Computed binding effects of sequence swaps in an antibody Fv against an XRE family regulator

The most distinctive feature of this site is a leucine held in a short loop, between a glycine and a threonine, with charged helical residues on either side. It offers a binder a small greasy surface in largely polar surroundings. The target is a DNA-binding XRE family transcriptional regulator from Oscillospiraceae, and the binder is an antibody Fv. Structures and outcomes alike are computed, not measured: models generate the interfaces, and the binding effects are predicted from them.

Target sequence: MRGDRLADLRKDKGLTQQDLANELNISYHTISSYETNRSNPDDEMKIKIARIFDVTLDYLLGLIDEQVSFRRDNPVDLTEEGLIRAISEKHRELGEYMELLREVHKSKE

Starting binder sequence: VH: EVQLVQSGAEVKKPGESLKISCKGSGYNFPSYWIGWVRQMPGKGLEWMGIILTKFSVTRYSPSFQGQVTISADKSISTAYLQWSSLKASDTAMYYCARDMGYGGSPAFDIWGQGTMVTVSS VL: DIQMTQSPSTLSASVGDRVTITCRASQSISDYLAWYQQRPGKAPKLLIYKASSLQSGVPSRFSGSGSGTEFTLTISSLQPDDFATYYCQHGDKSEGNITFGQGTKVEIK

Backbone model:
Amino acid sequence: MRGDRLADLRKDKGLTQQDLANELNISYHTISSYETNRSNPDDEMKIKIARIFDVTLDYLLGLIDEQVSFRRDNPVDLTEEGLIRAISEKHRELGEYMELLREVHKSKE
Amino acid sequence: EVQLVQSGAEVKKPGESLKISCKGSGYNFPSYWIGWVRQMPGKGLEWMGIILTKFSVTRYSPSFQGQVTISADKSISTAYLQWSSLKASDTAMYYCARDMGYGGSPAFDIWGQGTMVTVSS
Amino acid sequence: DIQMTQSPSTLSASVGDRVTITCRASQSISDYLAWYQQRPGKAPKLLIYKASSLQSGVPSRFSGSGSGTEFTLTISSLQPDDFATYYCQHGDKSEGNITFGQGTKVEIK
């Protein structure tokens, strides 16, 4: 698990290490060790952390660089920068589907 | 629509208790900090404290620590501000406000309409 | 404790004027600053967050700048609806250290 991402998620939420420790029912020292990569939580704890912060395990483990939410009510970053990022991602997704549609039409020729 | 709706105006006597409410709608209430802000008649804005119900975290301004209780009931999307014994100096407008949730810096993007509390003999 | 000092306390201006309000922090606060407008008898309204990011639905004549200890709110061309009191606000949710400036009243000249 990426301890730096855990620390970033916690700080972005406005939480201290003690606040997160209380929520997860573990010690402050355990949170500190996760965030500095001195220890690694088990898979059950990784799932709890991902659910609490509404992120994918892929993000938390470092497999992807984008925060993606499962939840329909995930807030959009309303800054100009955040909106530009959201628009760019949707545009890229649209391009992928258009390419797939072109391949489907080509197969019918 | 995202809204915060506060309980109605209160007229109280010194020594009485009071609990005022702030009900959120149109968003995932437990995931956002709610702040309480006092405005004494003709004066500026004073931060009293903030609460995040998802993580059971409450923080108070040093000026209000021990003076009020901030709480919430996430099952009905409601935050509360409470006094055990009102003073005449508690006469003020009280606002609740939602933090927009971007980073560690608070920015209150949705405000309640305010609750006027008048404490006089 | 971080103190926020606004200047001027009161400002007289005419419709069409360029108005600048300053907020000074007693220590560096990075970009942890927001600006609010409050009309008489109304709740405050968020204008600017993170020192310079314009809130959704706020007219583009409002802008924020600065970092560290000195911040400005600028109204490029004052409109009748802009006669109000303006507050800066600094804070860090993880520390519970949230402070408003004393306010700047913008009055008709």

Binder residues carry the prefix H: or L: for their chain; residues without a prefix belong to the target. Numbering is sequential along each chain, not an antibody scheme. The loop leucine is Leu15. In the starting model H:Phe55 covers it, along with Lys13, Glu23 and Ile52, while H:Arg59 forms a salt bridge with Asp19. Each design below is compared with the incumbent, the best design so far.

1. The first design makes two swaps in CDR-H3, H:glycine 101 to arginine and H:tyrosine 102 to asparagine. Gly101 has only marginal contact with Asp12, while Tyr102 packs against Val76 and Leu78. The pair is predicted to be detrimental to binding the target, relative to the incumbent, which stays. The pose moves: Arg101 lies against Lys13 and Gly14, Asn102 has no lasting contact, L:Lys93 reaches Lys11, and L:Ser94 leaves Gly14. Placing arginine beside the like-charged Lys13 may contribute, though the two swaps cannot be separated.

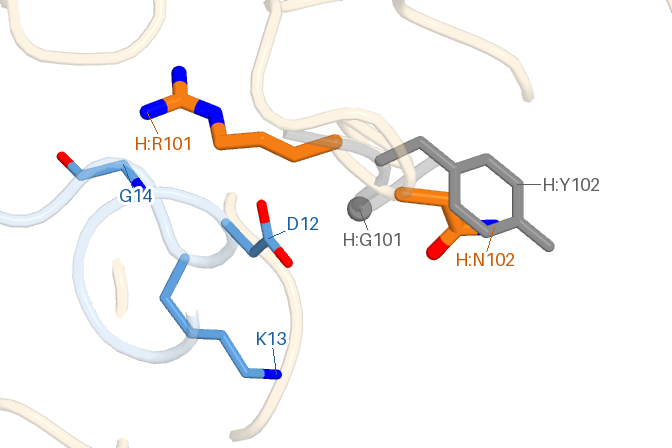
H:glycine 101 to arginine and H:tyrosine 102 to asparagine near Asp12, Lys13 and Gly14, with the old binder laid onto the new pose; old side chains are gray, new ones orange and target residues blue. Only one of the repeated predictions is pictured each time, with dashes for its possible hydrogen bonds; the text goes by what most predictions agree on, which may be fewer bonds.

2. The next design carries one swap, H:serine 31 to proline, in CDR-H1. The serine's backbone hydrogen-bonds to Lys13. The short version for this swap: likely worse binding, so the incumbent stands. Pro31 only grazes Lys13, the pose shifts, and H:Phe55 no longer packs on Lys13. The lost hydrogen bond is a plausible reason, since proline's nonpolar side chain cannot replace it.

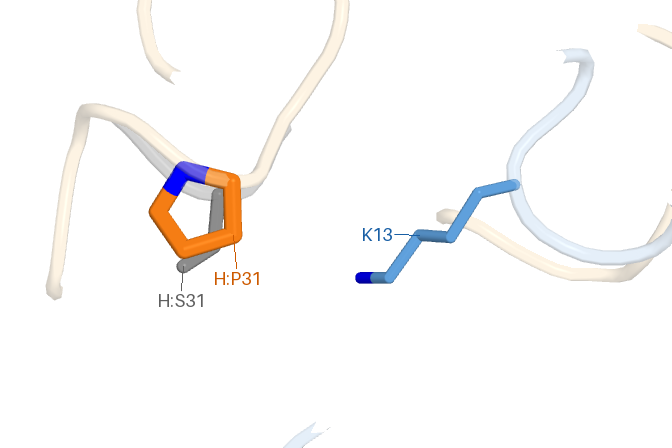
H:serine 31 to proline, with Lys13.

3. Position 31 changes again, now H:serine 31 to aspartate; the serine still offers its backbone hydrogen bond to Lys13. Note on this swap: predicted binding goes up, and the design becomes the incumbent. Asp31 keeps the backbone bond and adds a salt bridge with Arg71 as the pose shifts. The pairing of opposite charges probably accounts for the gain.

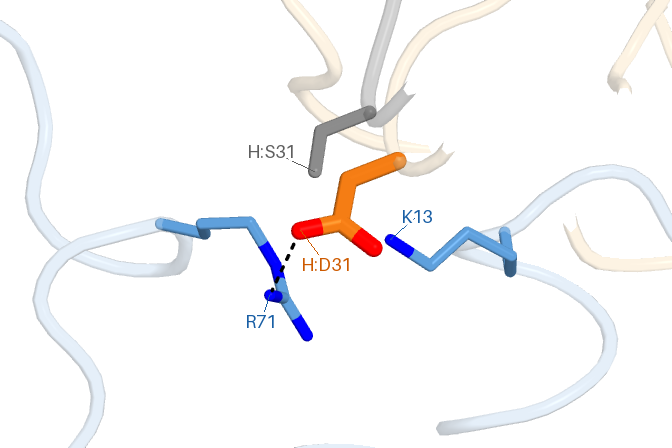
H:serine 31 to aspartate, with Lys13 and Arg71.

4. Three swaps come together: H:phenylalanine 55 to leucine, H:arginine 59 to glutamine and L:leucine 54 to histidine. Phe55 packs on Lys13, Leu15, Glu23 and Ile52; the Arg59 side chain hydrogen-bonds to the backbone of Gly14 and forms a salt bridge with Asp19; L:Leu54 has no lasting contact. For this triple variant, the computed binding affinity declines, and the incumbent is kept. Leu55 loses Lys13, and Gln59 holds Gly14 and Asp19 by hydrogen bonds alone. H:Trp33 and H:Val57 now pack on Leu15 and L:Lys93 on Gly14, but the hydrogen bonds of H:Asp31 and H:Lys54 disappear, as does L:Ser94's packing on Gly14. Uncharged glutamine cannot form the salt bridge, which may matter, but no single swap can be blamed.

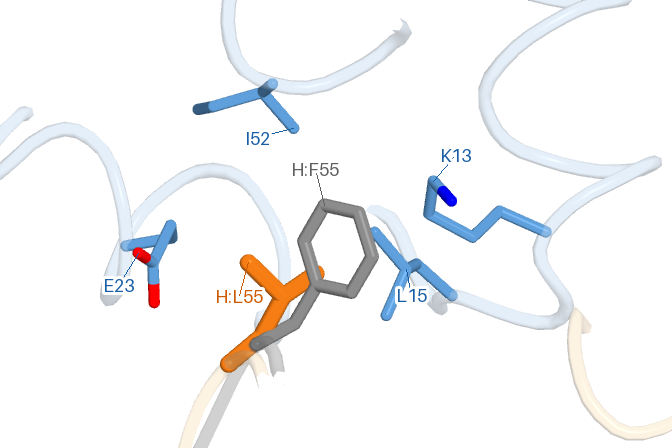
H:phenylalanine 55 to leucine near Lys13, Leu15, Glu23 and Ile52, with the old binder laid onto the new pose.

5. This design pairs H:leucine 52 to phenylalanine with H:glycine 104 to proline. Leu52 makes slight contact with Lys13 and Leu15, and Gly104 with Lys11 and Asp12. Relative to the incumbent, the pair is predicted to be beneficial for binding the target, and it is carried forward. Phe52 now packs on Leu15 and H:Phe55 gains Leu20, while H:Trp33 gives up Gly14; Pro104 remains peripheral. The larger aromatic side chain at 52 probably covers the loop leucine better, although proline 104 may share the credit.

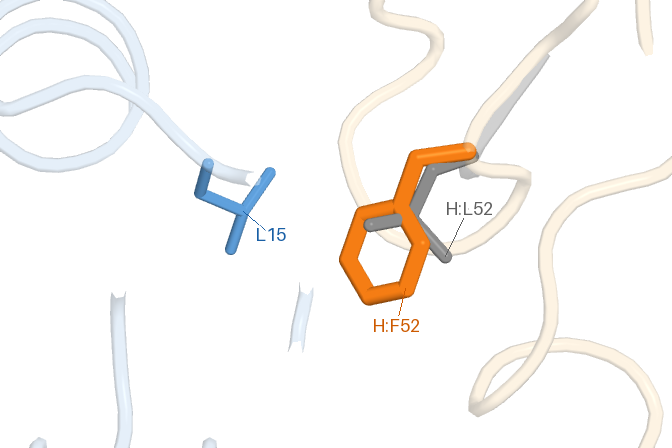
H:leucine 52 to phenylalanine near Leu15, with the old binder laid onto the new pose.

6. Here H:aspartate 31 to glutamine is joined by H:glycine 103 to asparagine. Asp31 holds Lys13 through its backbone and Arg71 through a salt bridge; the backbone of Gly103 hydrogen-bonds to Asp12. The short version for the pair: likely worse binding, with the incumbent unchanged. Gln31 keeps the backbone bond and adds hydrogen bonds to Lys13 and to the backbone of Ile52, yet Asn103 only skims Asp12, and H:Lys54 trades its hydrogen bond to Ile52 for packing. Neutral glutamine cannot replace the salt bridge to Arg71, one possible reason.

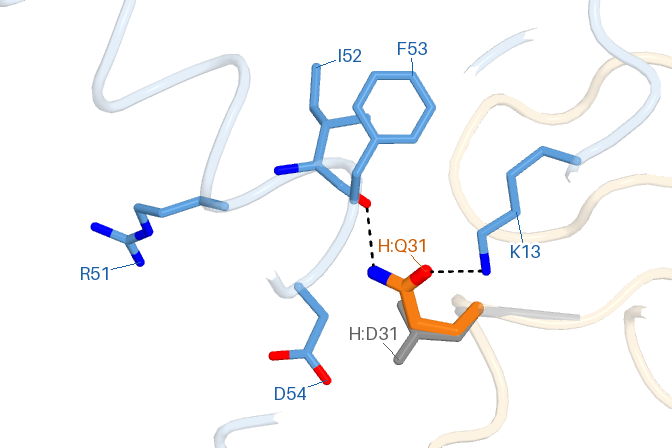
H:aspartate 31 to glutamine near Lys13, Arg51, Ile52, Phe53 and Asp54, with the old binder laid onto the new pose.

7. Three swaps follow: H:lysine 54 to proline, H:phenylalanine 55 to tyrosine and L:serine 94 to valine. The Lys54 side chain hydrogen-bonds to the backbone of Ile52; Phe55 packs on Leu15, Leu20, Glu23 and Ile52; L:Ser94 packs on Gly14 and shares a backbone-to-backbone hydrogen bond with it. Note on this triple: predicted binding goes down sharply, and the incumbent holds. The model settles on no reliable placement, so new contacts cannot be read. Proline cannot make the lysine's side-chain hydrogen bond, which may be part of the loss.

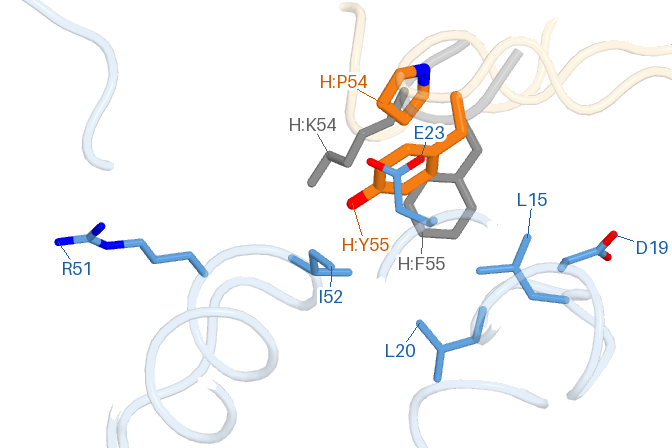
H:phenylalanine 55 to tyrosine and H:lysine 54 to proline near Leu15, Asp19, Leu20, Glu23, Arg51 and Ile52, with the variant laid onto the earlier design's pose.

8. The next three swaps are H:valine 57 to alanine, H:tyrosine 102 to phenylalanine and L:serine 94 to alanine. Val57 packs on Asp19, Tyr102 lightly touches Asp12, and L:Ser94 has the Gly14 contacts just described. For this variant, the predicted binding affinity improves, and it becomes the incumbent. Ala57 still packs on Asp19, Phe102 is as marginal as before, and L:Ala94 keeps the backbone bond but not the packing. These contacts do not explain the gain, and the swaps cannot be ranked against one another.

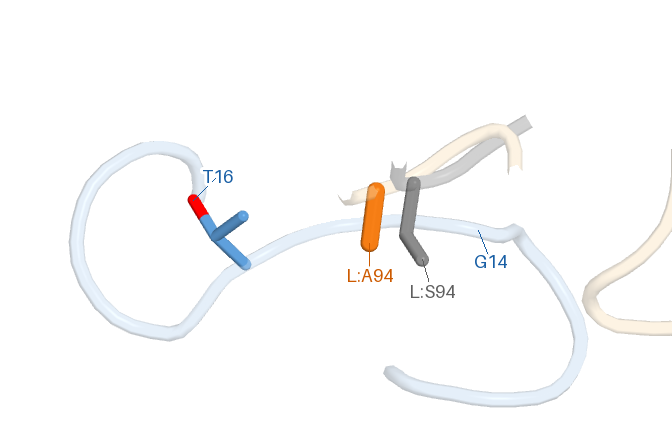
L:serine 94 to alanine, with Gly14 and Thr16.

9. Two earlier positions change again, H:phenylalanine 52 to methionine and H:proline 104 to arginine. Phe52 packs on Leu15; Pro104 barely meets Lys11. Relative to the incumbent, the pair is predicted to be strongly detrimental to binding the target, and it is set aside. Met52 has only slight contact with Leu15, Arg104 packs on Lys11, and H:Asp31 loses its backbone bond to Lys13. Arginine against lysine brings like charges together, a possible cause alongside the weaker cover of Leu15.

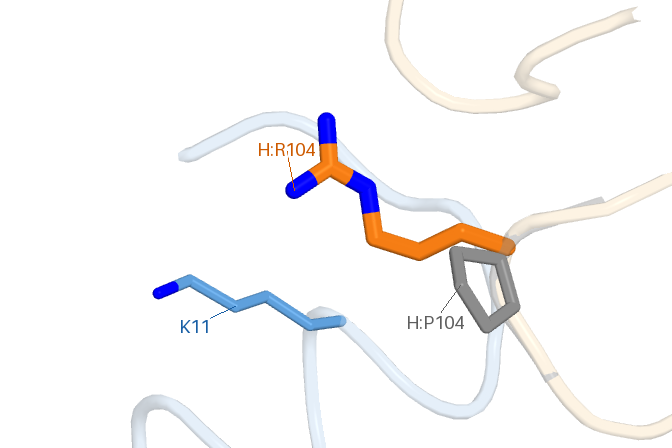
H:proline 104 to arginine near Lys11, with the old binder laid onto the new pose.

10. A single swap, H:phenylalanine 55 to aspartate, tests the centre of CDR-H2, where the phenylalanine packs on Leu15, Asp19, Leu20, Glu23 and Ile52. The short version for this swap: likely much worse binding, and the incumbent remains. No dependable pose emerges. A small, charged side chain is probably a poor substitute for an aromatic ring among Leu15, Leu20 and Ile52.

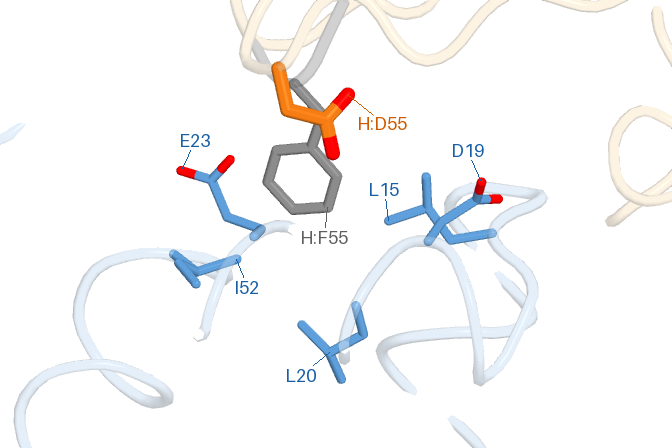
H:phenylalanine 55 to aspartate near Leu15, Asp19, Leu20, Glu23 and Ile52, with the variant laid onto the earlier design's pose.

11. The same residue, with the same five contacts, is replaced alone in H:phenylalanine 55 to histidine. Note on this swap: predicted binding goes down by a large margin, leaving the incumbent in place. Again the model gives no trustworthy pose. Histidine keeps a ring but is more polar, which likely suits the greasy contacts less well.

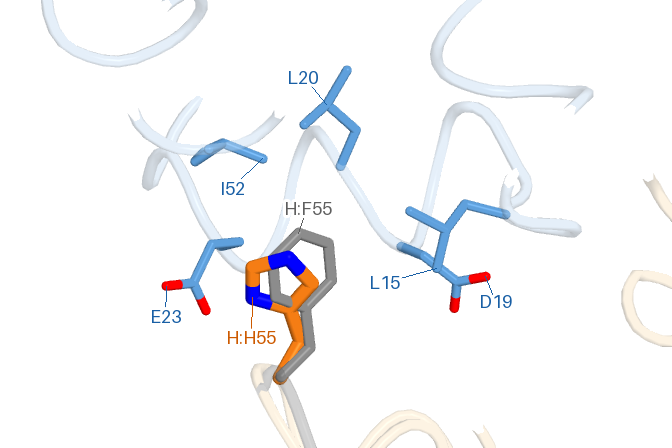
H:phenylalanine 55 to histidine near Leu15, Asp19, Leu20, Glu23 and Ile52, with the variant laid onto the earlier design's pose.

12. This design combines H:arginine 59 to phenylalanine, H:phenylalanine 102 to tryptophan and H:proline 104 to serine. Arg59 bonds to the Gly14 backbone and forms the salt bridge with Asp19; Phe102 and Pro104 merely brush Asp12 and Lys11. For this variant, the computed binding affinity declines steeply, and the incumbent is retained. The interface is not confidently placed. Phenylalanine has no charge to offer Asp19, a likely contributor among three swaps.

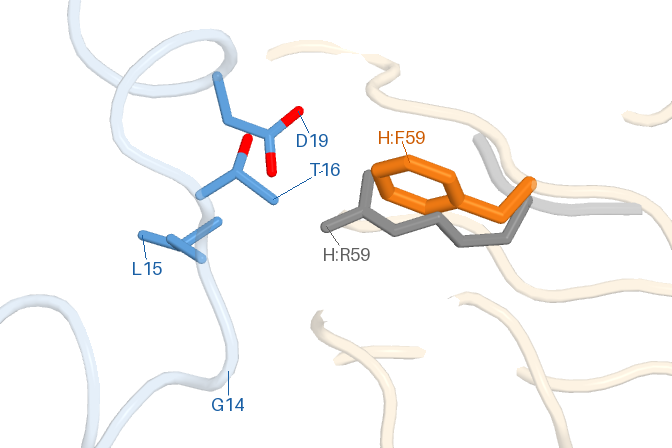
H:arginine 59 to phenylalanine near Gly14, Leu15, Thr16 and Asp19, with the variant laid onto the earlier design's pose.

13. Three swaps span two loops: H:aspartate 31 to glutamate, H:phenylalanine 52 to tyrosine and H:phenylalanine 55 to proline. Asp31 holds Lys13 through its backbone, Phe52 packs on Leu15, and Phe55 has its five contacts. Relative to the incumbent, the triple is predicted to be severely detrimental to binding the target, and it goes no further. The pose shifts: Glu31 has no lasting contact, Tyr52 just touches Lys13 and Leu15, and Pro55 reaches only Leu15 and Glu23. H:Trp33 gains Gly14, but H:Lys54 loses its bond to Ile52 and H:Ala57 its packing on Asp19. Proline, smaller than phenylalanine, probably covers too little surface, though the other swaps may add to the loss.

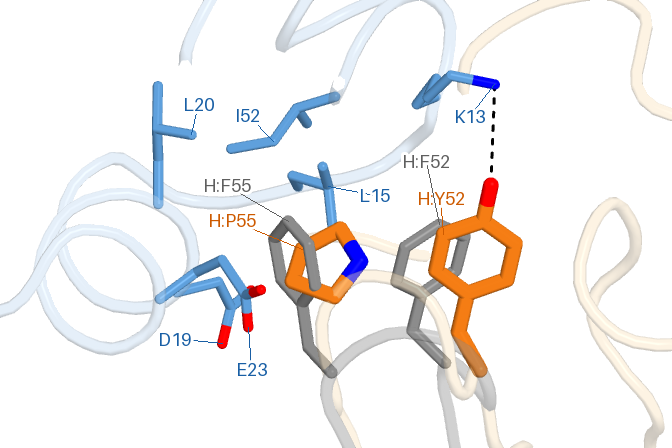
H:phenylalanine 55 to proline and H:phenylalanine 52 to tyrosine, with Lys13, Leu15, Asp19, Leu20, Glu23 and Ile52.

14. The swaps here are H:alanine 57 to lysine, H:glycine 103 to proline and H:proline 104 to valine. Ala57 packs on Asp19, Gly103 hydrogen-bonds to Asp12 through its backbone, and Pro104 grazes Lys11. The short version for the triple: likely far worse binding, with no change of incumbent. No reliable pose is available. Proline's ring restricts the backbone, which may disturb a position that works through its backbone, but the swaps are not isolated.

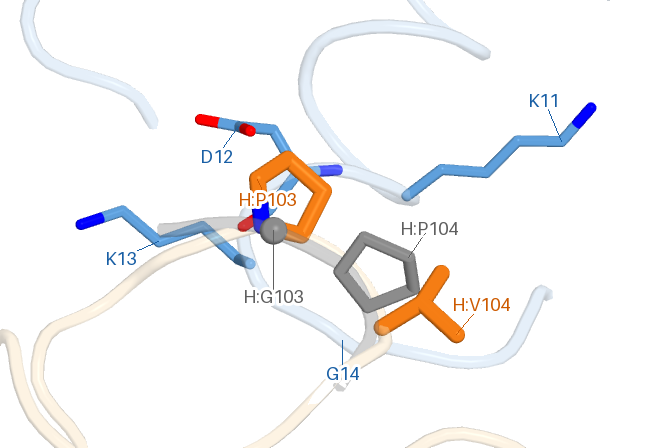
H:glycine 103 to proline and H:proline 104 to valine near Lys11, Asp12, Lys13 and Gly14, with the variant laid onto the earlier design's pose.

15. This design joins H:phenylalanine 55 to asparagine, H:phenylalanine 102 to glutamate and L:lysine 93 to alanine. Phe55 makes its five contacts, Phe102 touches Asp12 lightly, and L:Lys93 packs on Gly14. Note on this triple: predicted binding goes down heavily, and the incumbent stays. The new contacts cannot be read with confidence. Asparagine is small and polar, probably ill suited to the greasy surface under position 55, though its share of the loss is unknown.

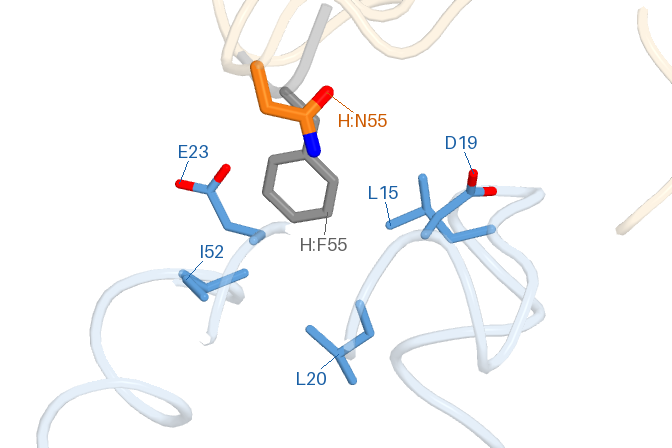
H:phenylalanine 55 to asparagine near Leu15, Asp19, Leu20, Glu23 and Ile52, with the variant laid onto the earlier design's pose.

16. One light-chain swap stands alone, L:alanine 94 to valine. The alanine shares a backbone-to-backbone hydrogen bond with Gly14. For this variant, the predicted binding affinity declines, and the incumbent is kept. Val94 packs on Gly14, but the backbone bond is gone. The bulkier side chain may crowd the close approach that the bond needs.

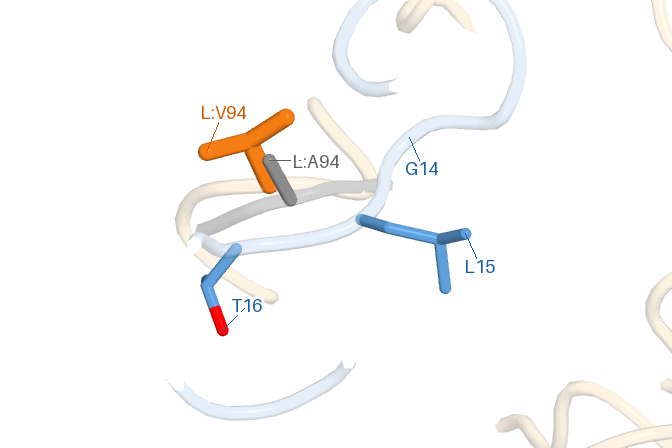
L:alanine 94 to valine near Gly14, Leu15 and Thr16, with the old binder laid onto the new pose.

17. Here H:arginine 59 to tyrosine is paired with L:lysine 93 to asparagine. Arg59 bonds to the Gly14 backbone and forms the salt bridge with Asp19, while L:Lys93 packs on Gly14. Relative to the incumbent, the pair is predicted to be highly detrimental to binding the target, and it is not adopted. The model finds no dependable pose. Tyrosine lacks the positive charge that pairs with Asp19, a probable factor, with the light-chain swap a possible second.

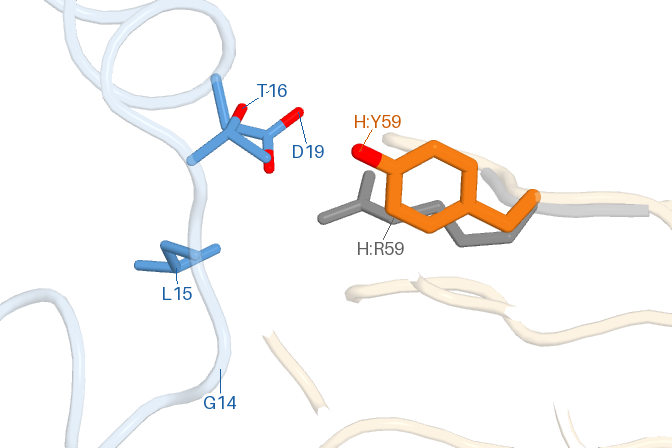
H:arginine 59 to tyrosine near Gly14, Leu15, Thr16 and Asp19, with the variant laid onto the earlier design's pose.

The best design overall is therefore the one from paragraph 8, predicted to bind far better than the starting binder. It carries aspartate 31, phenylalanine 52, alanine 57, phenylalanine 102 and proline 104 in the heavy chain, and alanine 94 in the light chain.

Final binder sequence: VH: EVQLVQSGAEVKKPGESLKISCKGSGYNFPDYWIGWVRQMPGKGLEWMGIIFTKFSATRYSPSFQGQVTISADKSISTAYLQWSSLKASDTAMYYCARDMGFGPSPAFDIWGQGTMVTVSS VL: DIQMTQSPSTLSASVGDRVTITCRASQSISDYLAWYQQRPGKAPKLLIYKASSLQSGVPSRFSGSGSGTEFTLTISSLQPDDFATYYCQHGDKAEGNITFGQGTKVEIK

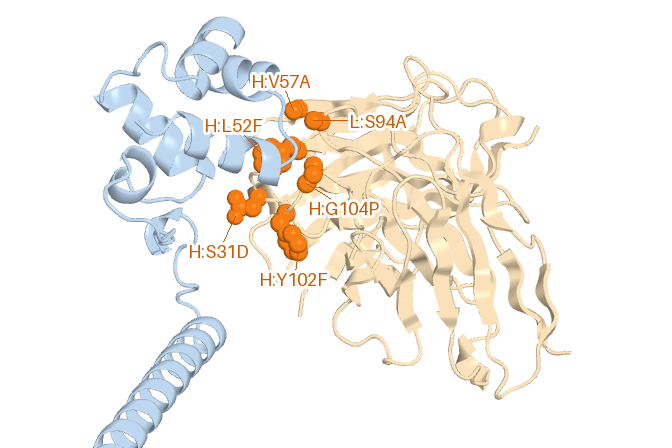
The whole final complex, with the target pale blue, the binder pale orange and the side chains that differ from the start shown as orange spheres.

What this target wants, as far as the predictions go, is an aromatic centre framed by charge pairs and backbone bonds. They favor phenylalanine at H:55, over Leu15, Leu20 and Ile52: aspartate and histidine each fail badly alone, and leucine, tyrosine, proline and asparagine all sit in losing combinations. Phenylalanine at H:52 also appears to suit Leu15, though it arrived together with proline 104.

Around that centre, the predictions favor arginine at H:59 to pair with Asp19; glutamine, phenylalanine and tyrosine all lose there, always in company. Aspartate at H:31 improves on serine by itself, while proline alone is worse there, and glutamine and glutamate lose in combinations. Lysine at H:54 and glycine at H:103 are best left in place, on the thinner evidence of mixed designs. Beside Gly14, small alanine at L:94 looks safer than valine, which loses the backbone bond. Small alanine at H:57 is compatible with the best design, but its own effect is not isolated.

The main things to avoid are polar or undersized side chains at H:55 and the loss of positive charge at H:59. More tentatively, extra arginines near Lys11 and Lys13 are also best avoided, since both designs that place one there are predicted to lose.